The target is a DUF3168 domain-containing protein from Paracoccaceae, possibly one domain of it: MSGERKALRADLRAAIDGIKSLYGPLATAPVISAWAQSLDPKALPVIGVATPSEECSAATQDTTALDLTAVVVIKRVERTGDDGTALEDALDDDAEALIGPIEAAMQSARRDFELRSSAIDISGAGSPRVGTLTLTFAASDHRARTIP

The starting design is a minibinder of 75 residues: SPPFFLLVKLLDGFVKYKGISKASDLEDPVVRKALSLLIKFGKIFGASLDEIKEEARKILKKAGLDDEDIDEALQ

The predicted pose of the binder on its target:
Amino acid sequence: MSGERKALRADLRAAIDGIKSLYGPLATAPVISAWAQSLDPKALPVIGVATPSEECSAATQDTTALDLTAVVVIKRVERTGDDGTALEDALDDDAEALIGPIEAAMQSARRDFELRSSAIDISGAGSPRVGTLTLTFAASDHRARTIP
Amino acid sequence: SPPFFLLVKLLDGFVKYKGISKASDLEDPVVRKALSLLIKFGKIFGASLDEIKEEARKILKKAGLDDEDIDEALQ
């Protein structure tokens, strides 16, 4: 069947592993699935990767065009005494630092790959609060059409 | 190489984040890995080894290291 999303995830994880080590604040953050649930606050920060969707269209008689969605999440825990400001600022710093290098690394691997959206969510309840930066990228690929 | 400047910006921030200011700070495995990855990704982004080392040198000298220690770390 299709392996295009698996290959995209593998390439994205490899790019992030290299780039996060040079960034500093996330150098030791594990790269995990963006679907991971019930994370221990002591395990934060983490970086999650997923490829949740693809849209298919005909490109040629023999080729299907794929519009793939790649998602990178960064989860951080609020420090004691913070009113959410430092958490939001840290996630903004992550976005500013990482989007360009991630795009450049993926494009150096000959992929169409560009940011579609960047969003921050901070939990409204619980102690400590958790902030999530969600980076959504559009990628494209092709699949050979198999005629039975 | 325009994409390489993105890595230079990251390194500058990394040096400040780790508080690198002296030669013994370059012995930290995390720092050594970051410098190794700068070289690897710098080449992928189209920079020459000489260009990569020169930009890293500028940042490390600004932080207070001398050329001998920098040359050893970038080897």
């Amino acid at each position: 069947m299709s392996g295009e999303r698996k290959a995209l995830r593998a390439d994205l994880r490899a790019a992030i592993d290299g780039i996060k080590s040079l960034y500093g604040p996330l150098a030791t953050a594990p790269v995990i699935s963006a679907w991971a649930q019930s994370l221990d606050p002591k395990a934060l920060p983490v970086i999650g990767v997923a490829t949740p969707s693809e849209e298919c269209s005909a490109a040629t008689q023999d080729t299907t065009a794929l519009d793939l969605t790649a998602v990178v999440v960064i989860k951080r825990v609020e420090r004691t005494g913070d009113d959410g400001t430092a958490l939001e600022d840290a996630l903004d710093d992550d976005a500013e630092a990482l989007i360009g290098p991630i795009e450049a690394a993926m494009q150096s691997a000959r992929r169409d790959f560009e940011l579609r959206s960047s969003a921050i969510d901070i939990s409204g309840a619980g102690s400590p609060r958790v902030g999530t930066l969600t980076l959504t990228f559009a990628a494209s690929d092709h699949r050979a059409r198999t005629i039975p | 190489s325009p994409p390489f400047f993105l890595l230079v910006k990251l390194l500058d921030g990394f040096v400040k984040y780790k508080g690198i200011s002296k030669a013994s700070d370059l012995e930290d495995p995390v720092v050594r890995k970051a410098l190794s990855l700068l070289i690897k990704f710098g080449k992928i982004f189209g920079a020459s080894l000489d260009e990569i080392k020169e930009e890293a040198r500028k940042i490390l000298k600004k932080a207070g290291l001398d050329d001998e220690d920098i040359d050893e770390a970038l080897q």

The site spans two helical stretches of the target, around Ala14 to Leu22 and Ala97 to Ala109, and the loop from Tyr23 to Thr28. It is rich in glycine, alanine and proline. In the starting design, binder helix 1 meets it through Leu6, Leu10, Phe14 and Tyr17, with a salt bridge from Lys9 to target Glu96. Binder helix 3 contributes Leu37, Leu38, Phe41 and Phe45. All structures and binding effects described here are predictions, and none has been measured.

## Trial 1: positions 14 and 45

Changing binder Phe14 to Arg and Phe45 to Gln has a strongly negative predicted effect. In the starting design, Phe14 lies against target Leu22 and Gly24, and Phe45 covers target Ala104 and Ala105. The variant cannot be placed reliably, probably because flexible polar side chains are poor substitutes for rings on these nonpolar patches.

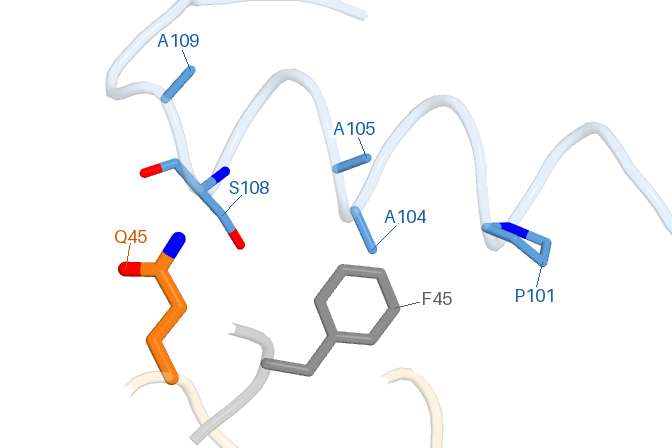
Binder Phe45 (gray) to Gln (orange), overlaid on the earlier pose, with target Pro101, Ala104, Ala105 and Ser108 in blue. Throughout, dashed lines are the polar contacts of just the one model drawn; some don't hold up in repeat predictions, and the text doesn't count them.

## Trial 2: positions 10 and 37

Binder Leu10 to Ile is paired with Leu37 to Gln, and the predicted effect is strongly negative. Leu10 reaches both target helices, touching Leu22, Tyr23, Ala97 and Pro101, while binder Leu37 rests on target Gly18. No dependable model of the new contacts emerges. The altered branching at 10, the added polarity at 37, or both could be responsible.

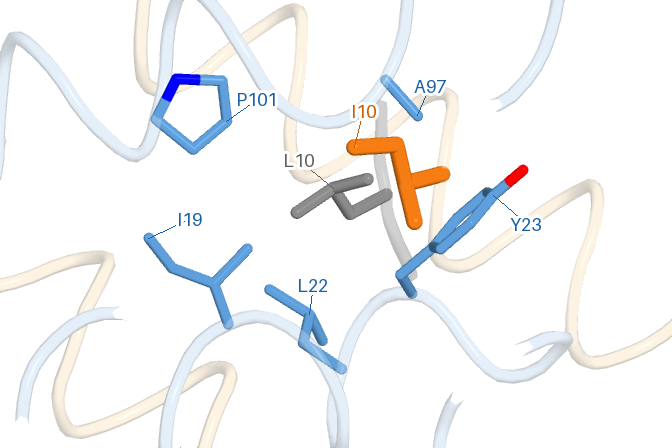
Binder Leu10 to Ile among target Ile19, Leu22, Tyr23, Ala97 and Pro101.

## Trial 3: positions 34 and 37

The predicted effect of binder Ala34 to Ile with Leu37 to Ser is sharply negative. Ala34 only grazes target Ser21 and Leu22, and binder Leu37 covers target Gly18. Isoleucine may crowd the first spot while serine leaves the second bare, but the variant's placement is too uncertain to confirm either.

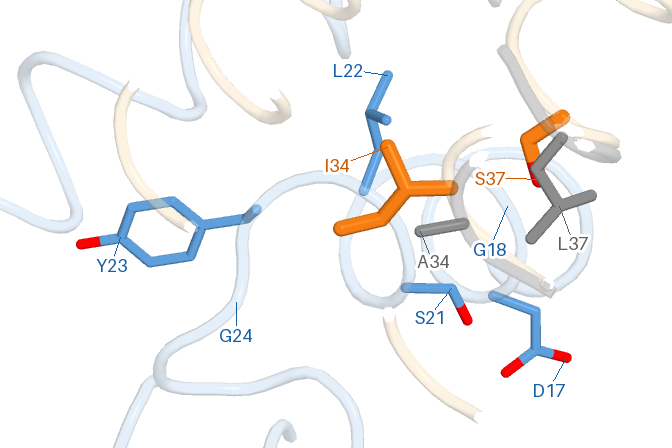
Binder Ala34 to Ile and Leu37 to Ser, overlaid on the earlier pose, with target Gly18, Ser21 and Leu22.

## Trial 4: position 41

On its own, binder Phe41 to Val has a large negative predicted effect. The original ring lies on target Gly18, where the lack of a side chain lets a flat group approach the helix backbone. The valine variant has no convincing bound arrangement. Valine is probably too short to fill that space, and it is also less favorable in a helix.

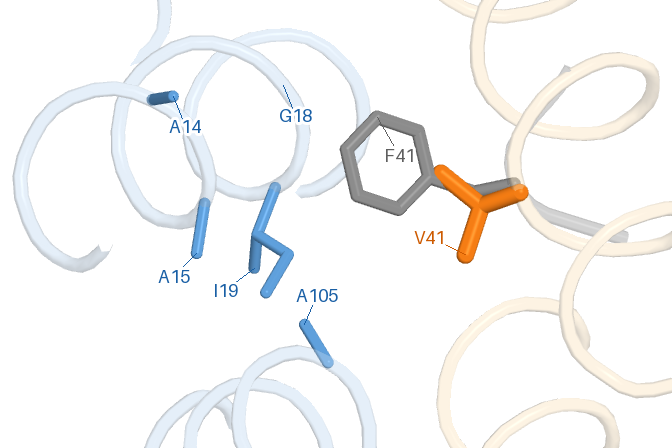
Binder Phe41 to Val, overlaid on the earlier pose, with target Gly18, Ile19 and Ala105.

## Trial 5: position 6

For binder Leu6 to Lys, the predicted effect is negative, though less so than in the preceding trials. Leu6 sits against target Gly100 and Pro101, and where lysine would sit is unresolved. Neither target residue offers a countercharge, which may explain the preference for leucine.

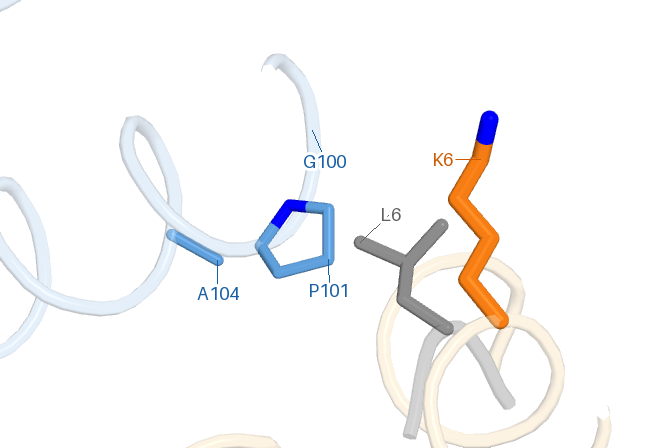
Binder Leu6 to Lys beside target Gly100, Pro101 and Ala104.

## Trial 6: positions 10 and 45

Together, binder Leu10 to Ile and Phe45 to Val give a strongly negative predicted effect. The original residues touch the target around Leu22 and Pro101, and at Ala104 and Ala105, respectively. Both replacements branch next to the backbone and may reach those surfaces poorly. There is no trustworthy pose, and since Ile10 again comes with another change, its own cost is unknown.

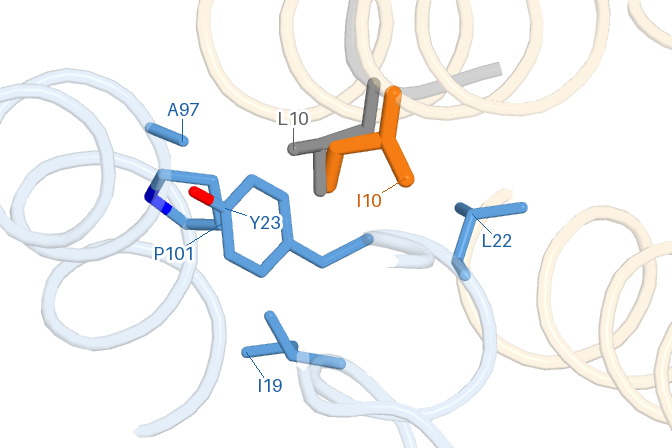
Binder Leu10 to Ile, overlaid on the earlier pose, with target Leu22, Tyr23, Ala97 and Pro101.

## Trial 7: positions 33 and 41

With binder Lys33 to Leu and Phe41 to Asn, the predicted effect is heavily negative. Lys33 makes only marginal contact with target Ser21, whereas Phe41 lies directly on target Gly18. The new contacts cannot be established. Losing the ring is the likelier cause, given trial 4, although the change at 33 may contribute.

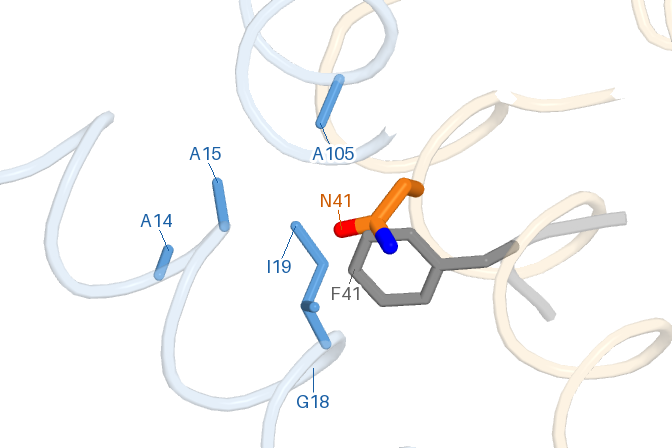
Binder Phe41 to Asn near target Ala15, Gly18, Ile19 and Ala105.

## Trial 8: position 10

Binder Leu10 to Phe produces a strongly negative predicted effect. Leucine fits among target Leu22, Tyr23, Ala97 and Pro101, while the phenylalanine variant yields no reliable complex. Both side chains are hydrophobic, so the likely difficulty is fitting a broad, rigid ring into this space.

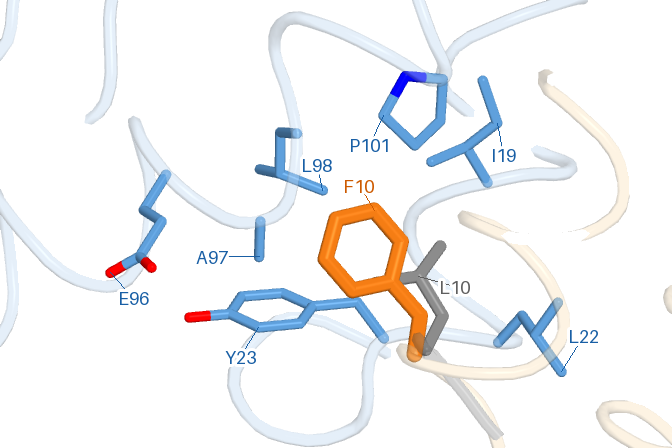
Binder Leu10 to Phe, overlaid on the earlier pose, with target Leu22, Tyr23, Ala97 and Pro101.

## Trial 9: positions 34 and 38

Combining binder Ala34 to Tyr with Leu38 to Phe has a large negative predicted effect. Both positions face target Leu22, which Ala34 skims and Leu38 rests against. Two larger side chains a helical turn apart could crowd it, but the variant's position is uncertain, and this trial alone cannot separate the changes.

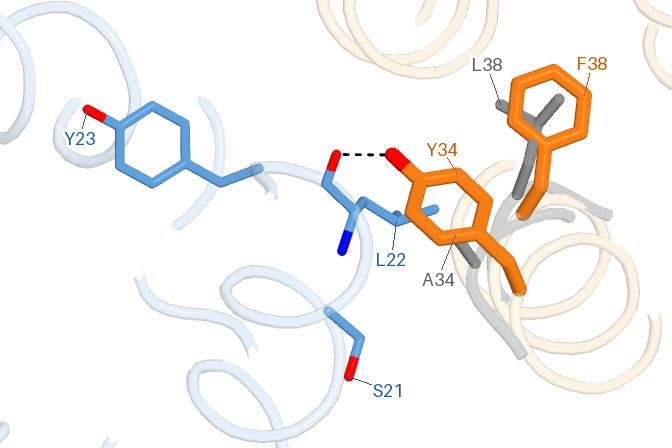
Binder Ala34 to Tyr and Leu38 to Phe with target Ser21, Leu22 and Tyr23.

## Trial 10: position 11

The predicted effect of binder Leu11 to Asp is strongly negative. Leu11 hardly reaches target Leu22 and the variant has no credible pose, so the contacts do not explain a loss this large. A charge next to the nonpolar interface may be costly, or aspartate may disturb the binder's own fold.

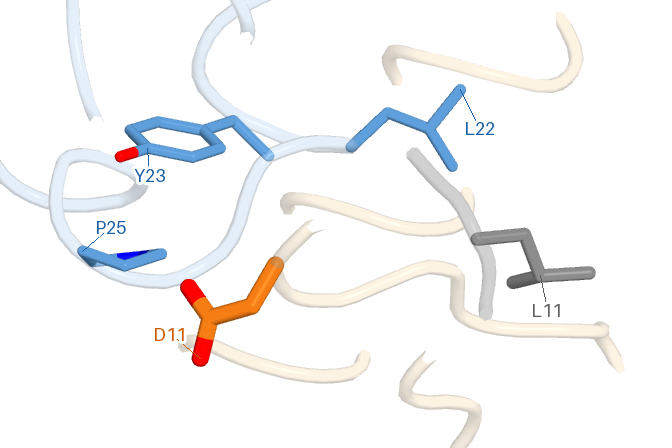
Binder Leu11 to Asp, overlaid on the earlier pose, with target Leu22, Tyr23 and Pro25.

## Trial 11: positions 41 and 45

Binder Phe41 to Leu comes with Phe45 to Arg, for a sharply negative predicted effect. This removes the rings over target Gly18 and over target Ala104 and Ala105, and leaves the binding arrangement undefined. Leucine lacks a flat face and arginine brings charge to an alanine patch, and either could account for the loss.

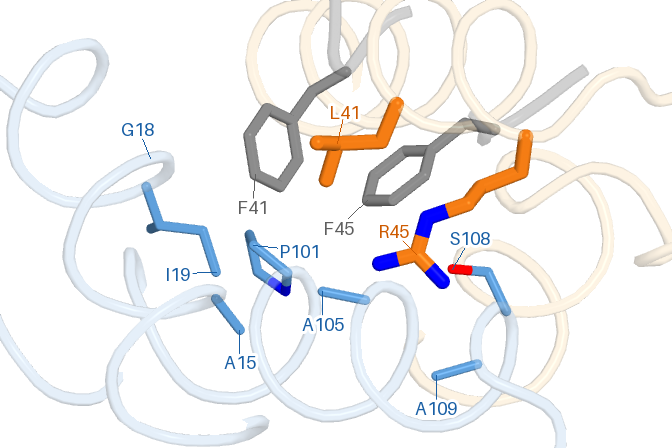
Binder Phe41 to Leu and Phe45 to Arg with target Gly18, Ile19, Ala105 and Ser108.

## Trial 12: position 14

Changing binder Phe14 to Tyr gives a strongly negative predicted effect. It adds just a hydroxyl to the ring that meets target Leu22 and Gly24, yet the complex is no longer modelled with confidence. The hydroxyl may lack room or a hydrogen-bond partner beside the target loop. The starting design remains the best design so far.

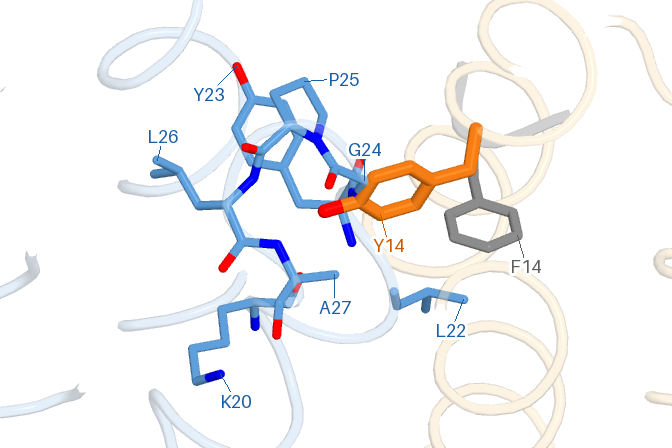
Binder Phe14 to Tyr, overlaid on the earlier pose, with target Leu22, Tyr23, Gly24 and Pro25.

## Trial 13: position 38

Changing binder Leu38 to Phe gives a strongly positive predicted effect, and the variant becomes the best design so far. Both side chains contact target Leu22, so the gain plausibly comes from the ring covering the same partner more fully. Trial 9 differs from this variant only by Ala34 to Tyr, which marks that tyrosine as the damaging change, at least alongside Phe38.

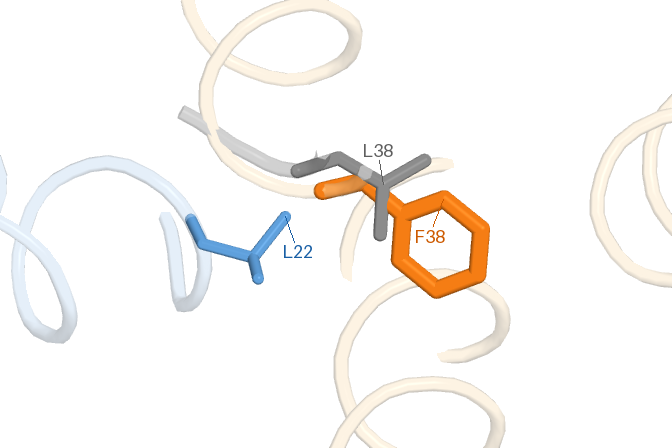
Binder Leu38 to Phe beside target Leu22.

## Trial 14: position 11

With Phe38 carried forward, binder Leu11 to Val has an essentially neutral predicted effect. In this background Leu11 rests on target Leu22, which valine only brushes. Binder Phe38 also loses its contact with that leucine, while binder Val30 gains one with target Thr28. These shifts may offset each other, and Leu11 is kept.

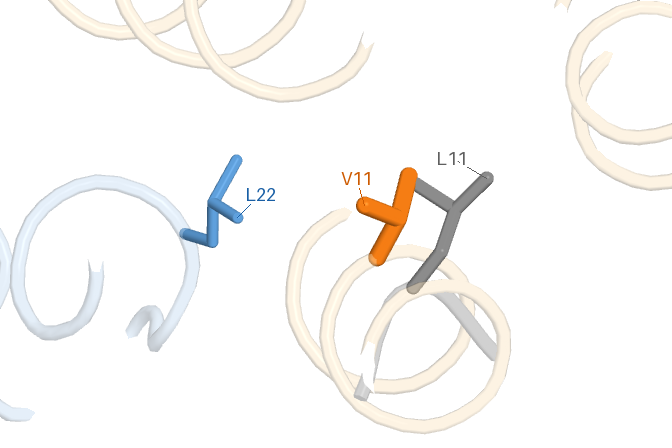
Binder Leu11 to Val beside target Leu22.

## Trial 15: position 10

For binder Leu10 to Trp, the predicted effect is strongly negative. The fit of leucine against target Leu22, Tyr23, Ala97 and Pro101 gives way to an uncertain placement. Like phenylalanine in trial 8, tryptophan is probably too bulky for the space between the target helices.

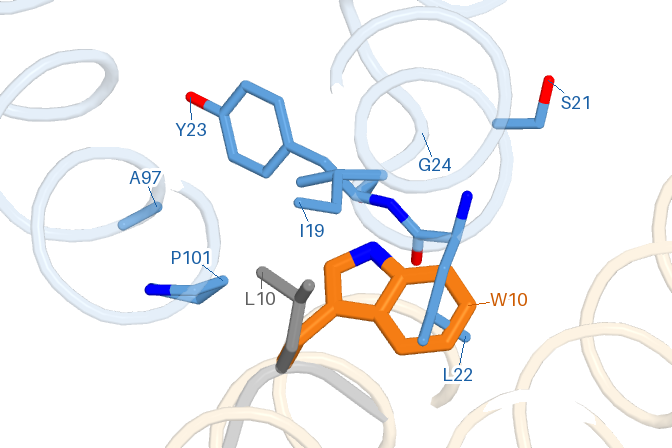
Binder Leu10 to Trp, overlaid on the earlier pose, with target Leu22, Tyr23, Ala97 and Pro101.

## Trial 16: positions 37 and 44

Binder Leu37 to Asn is paired with Ile44 to Gln, and the predicted effect is positive. In the Phe38 design, Leu37 lies against target Gly18 and Ser21. Asparagine keeps the glycine contact and forms a hydrogen bond to the serine. Binder Ile44 scarcely meets target Ser108, whereas glutamine hydrogen-bonds to it and to the backbone of target Ala105.

Elsewhere, binder Val30 comes to rest on target Thr28, and binder Lys33 gains a salt bridge with target Asp17 while nearing the like charge of target Lys20. Matching amides to serines at the edge of the site plausibly helps, though neither change can be credited alone. Both join Phe38 in the best design so far.

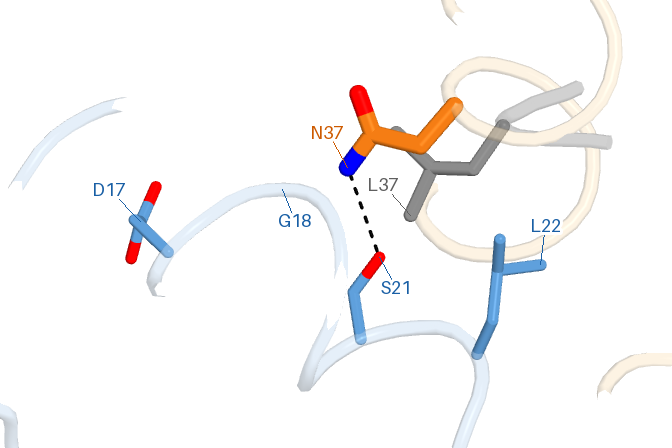
Binder Leu37 to Asn with target Asp17, Gly18, Ser21 and Leu22.

## Trial 17: position 44

The predicted effect of binder Gln44 to Lys is about neutral, and Gln44 stays. Lysine gives up the hydrogen bonds to target Ala105 and Ser108, retaining only a glancing contact with the serine. Those bonds therefore appear dispensable, and a long polar side chain may be enough here.

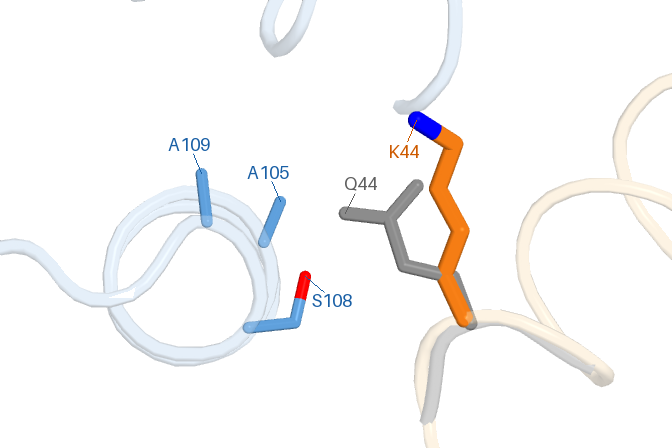
Binder Gln44 to Lys near target Ala105, Ser108 and Ala109.

## Trial 18: position 45

Binder Phe45 to Asp has a large negative predicted effect. In the best design so far, the ring spans target Ala104, Ala105 and Ser108. The variant cannot be positioned with any certainty, probably because a short, charged side chain leaves this patch uncovered and is costly to bury. This single change shows that position 45 matters in its own right.

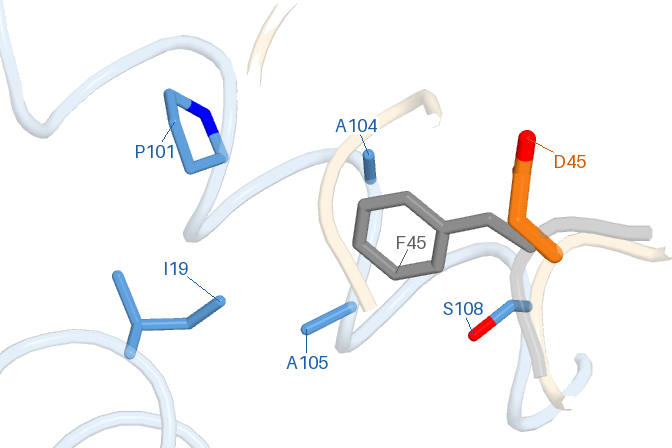
Binder Phe45 to Asp, overlaid on the earlier pose, with target Ala104, Ala105 and Ser108.

## Trial 19: positions 10 and 33

With binder Leu10 to Gly and Lys33 to Tyr, the predicted effect is strongly negative. Glycine removes the side chain that meets target Leu22, Tyr23, Ala97 and Pro101, and may loosen helix 1. Lys33 touches target Ser21 and pairs with target Asp17, a salt bridge tyrosine cannot make. No reliable pose results, and the two changes' contributions cannot be separated.

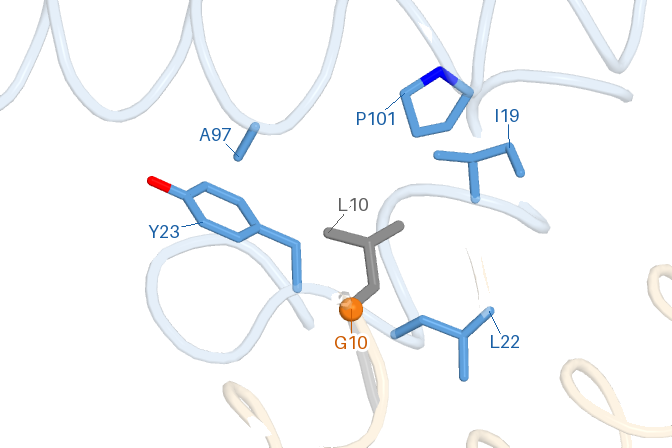
Binder Leu10 to Gly, overlaid on the earlier pose, with target Leu22, Tyr23, Ala97 and Pro101.

## The design and the site

The best design overall comes from trial 16 and carries Leu37 to Asn, Leu38 to Phe and Ile44 to Gln: SPPFFLLVKLLDGFVKYKGISKASDLEDPVVRKALSNFIKFGKQFGASLDEIKEEARKILKKAGLDDEDIDEALQ

Its predicted binding ranks far above that of the starting design, and its interface is modelled with confidence.

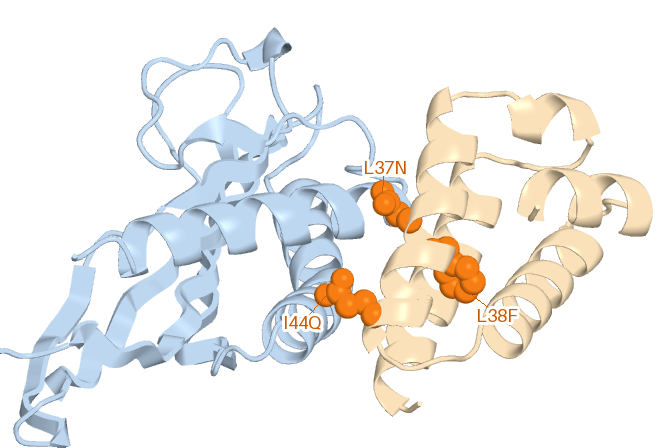
The whole final complex, with the target pale blue, the binder pale orange and the side chains that differ from the start as orange spheres.

The predictions favor a closely fitted hydrophobic center. On binder helix 1, that means leucine at 10 between the target helices, leucine at 6 over target Gly100 and Pro101, and phenylalanine at 14 against target Leu22 and Gly24. Binder position 11 accepts leucine or valine. On helix 3, they favor phenylalanine at 38 on target Leu22, at 41 over target Gly18, Ile19 and Ala105, and at 45 over target Ala104, Ala105 and Ser108.

At the edge, the predictions favor polar side chains facing target Ser21 and Ser108. Binder Asn37 and Gln44 help as a pair, and lysine serves about equally well at 44.

The changes to avoid in the binder, by the same predictions, are aromatic rings at 10, tyrosine at 14, tyrosine at 34 alongside Phe38, and shrinking the ring at 41 to valine. Charge facing the nonpolar surface also fares poorly, as with lysine at 6 and aspartate at 11 or 45.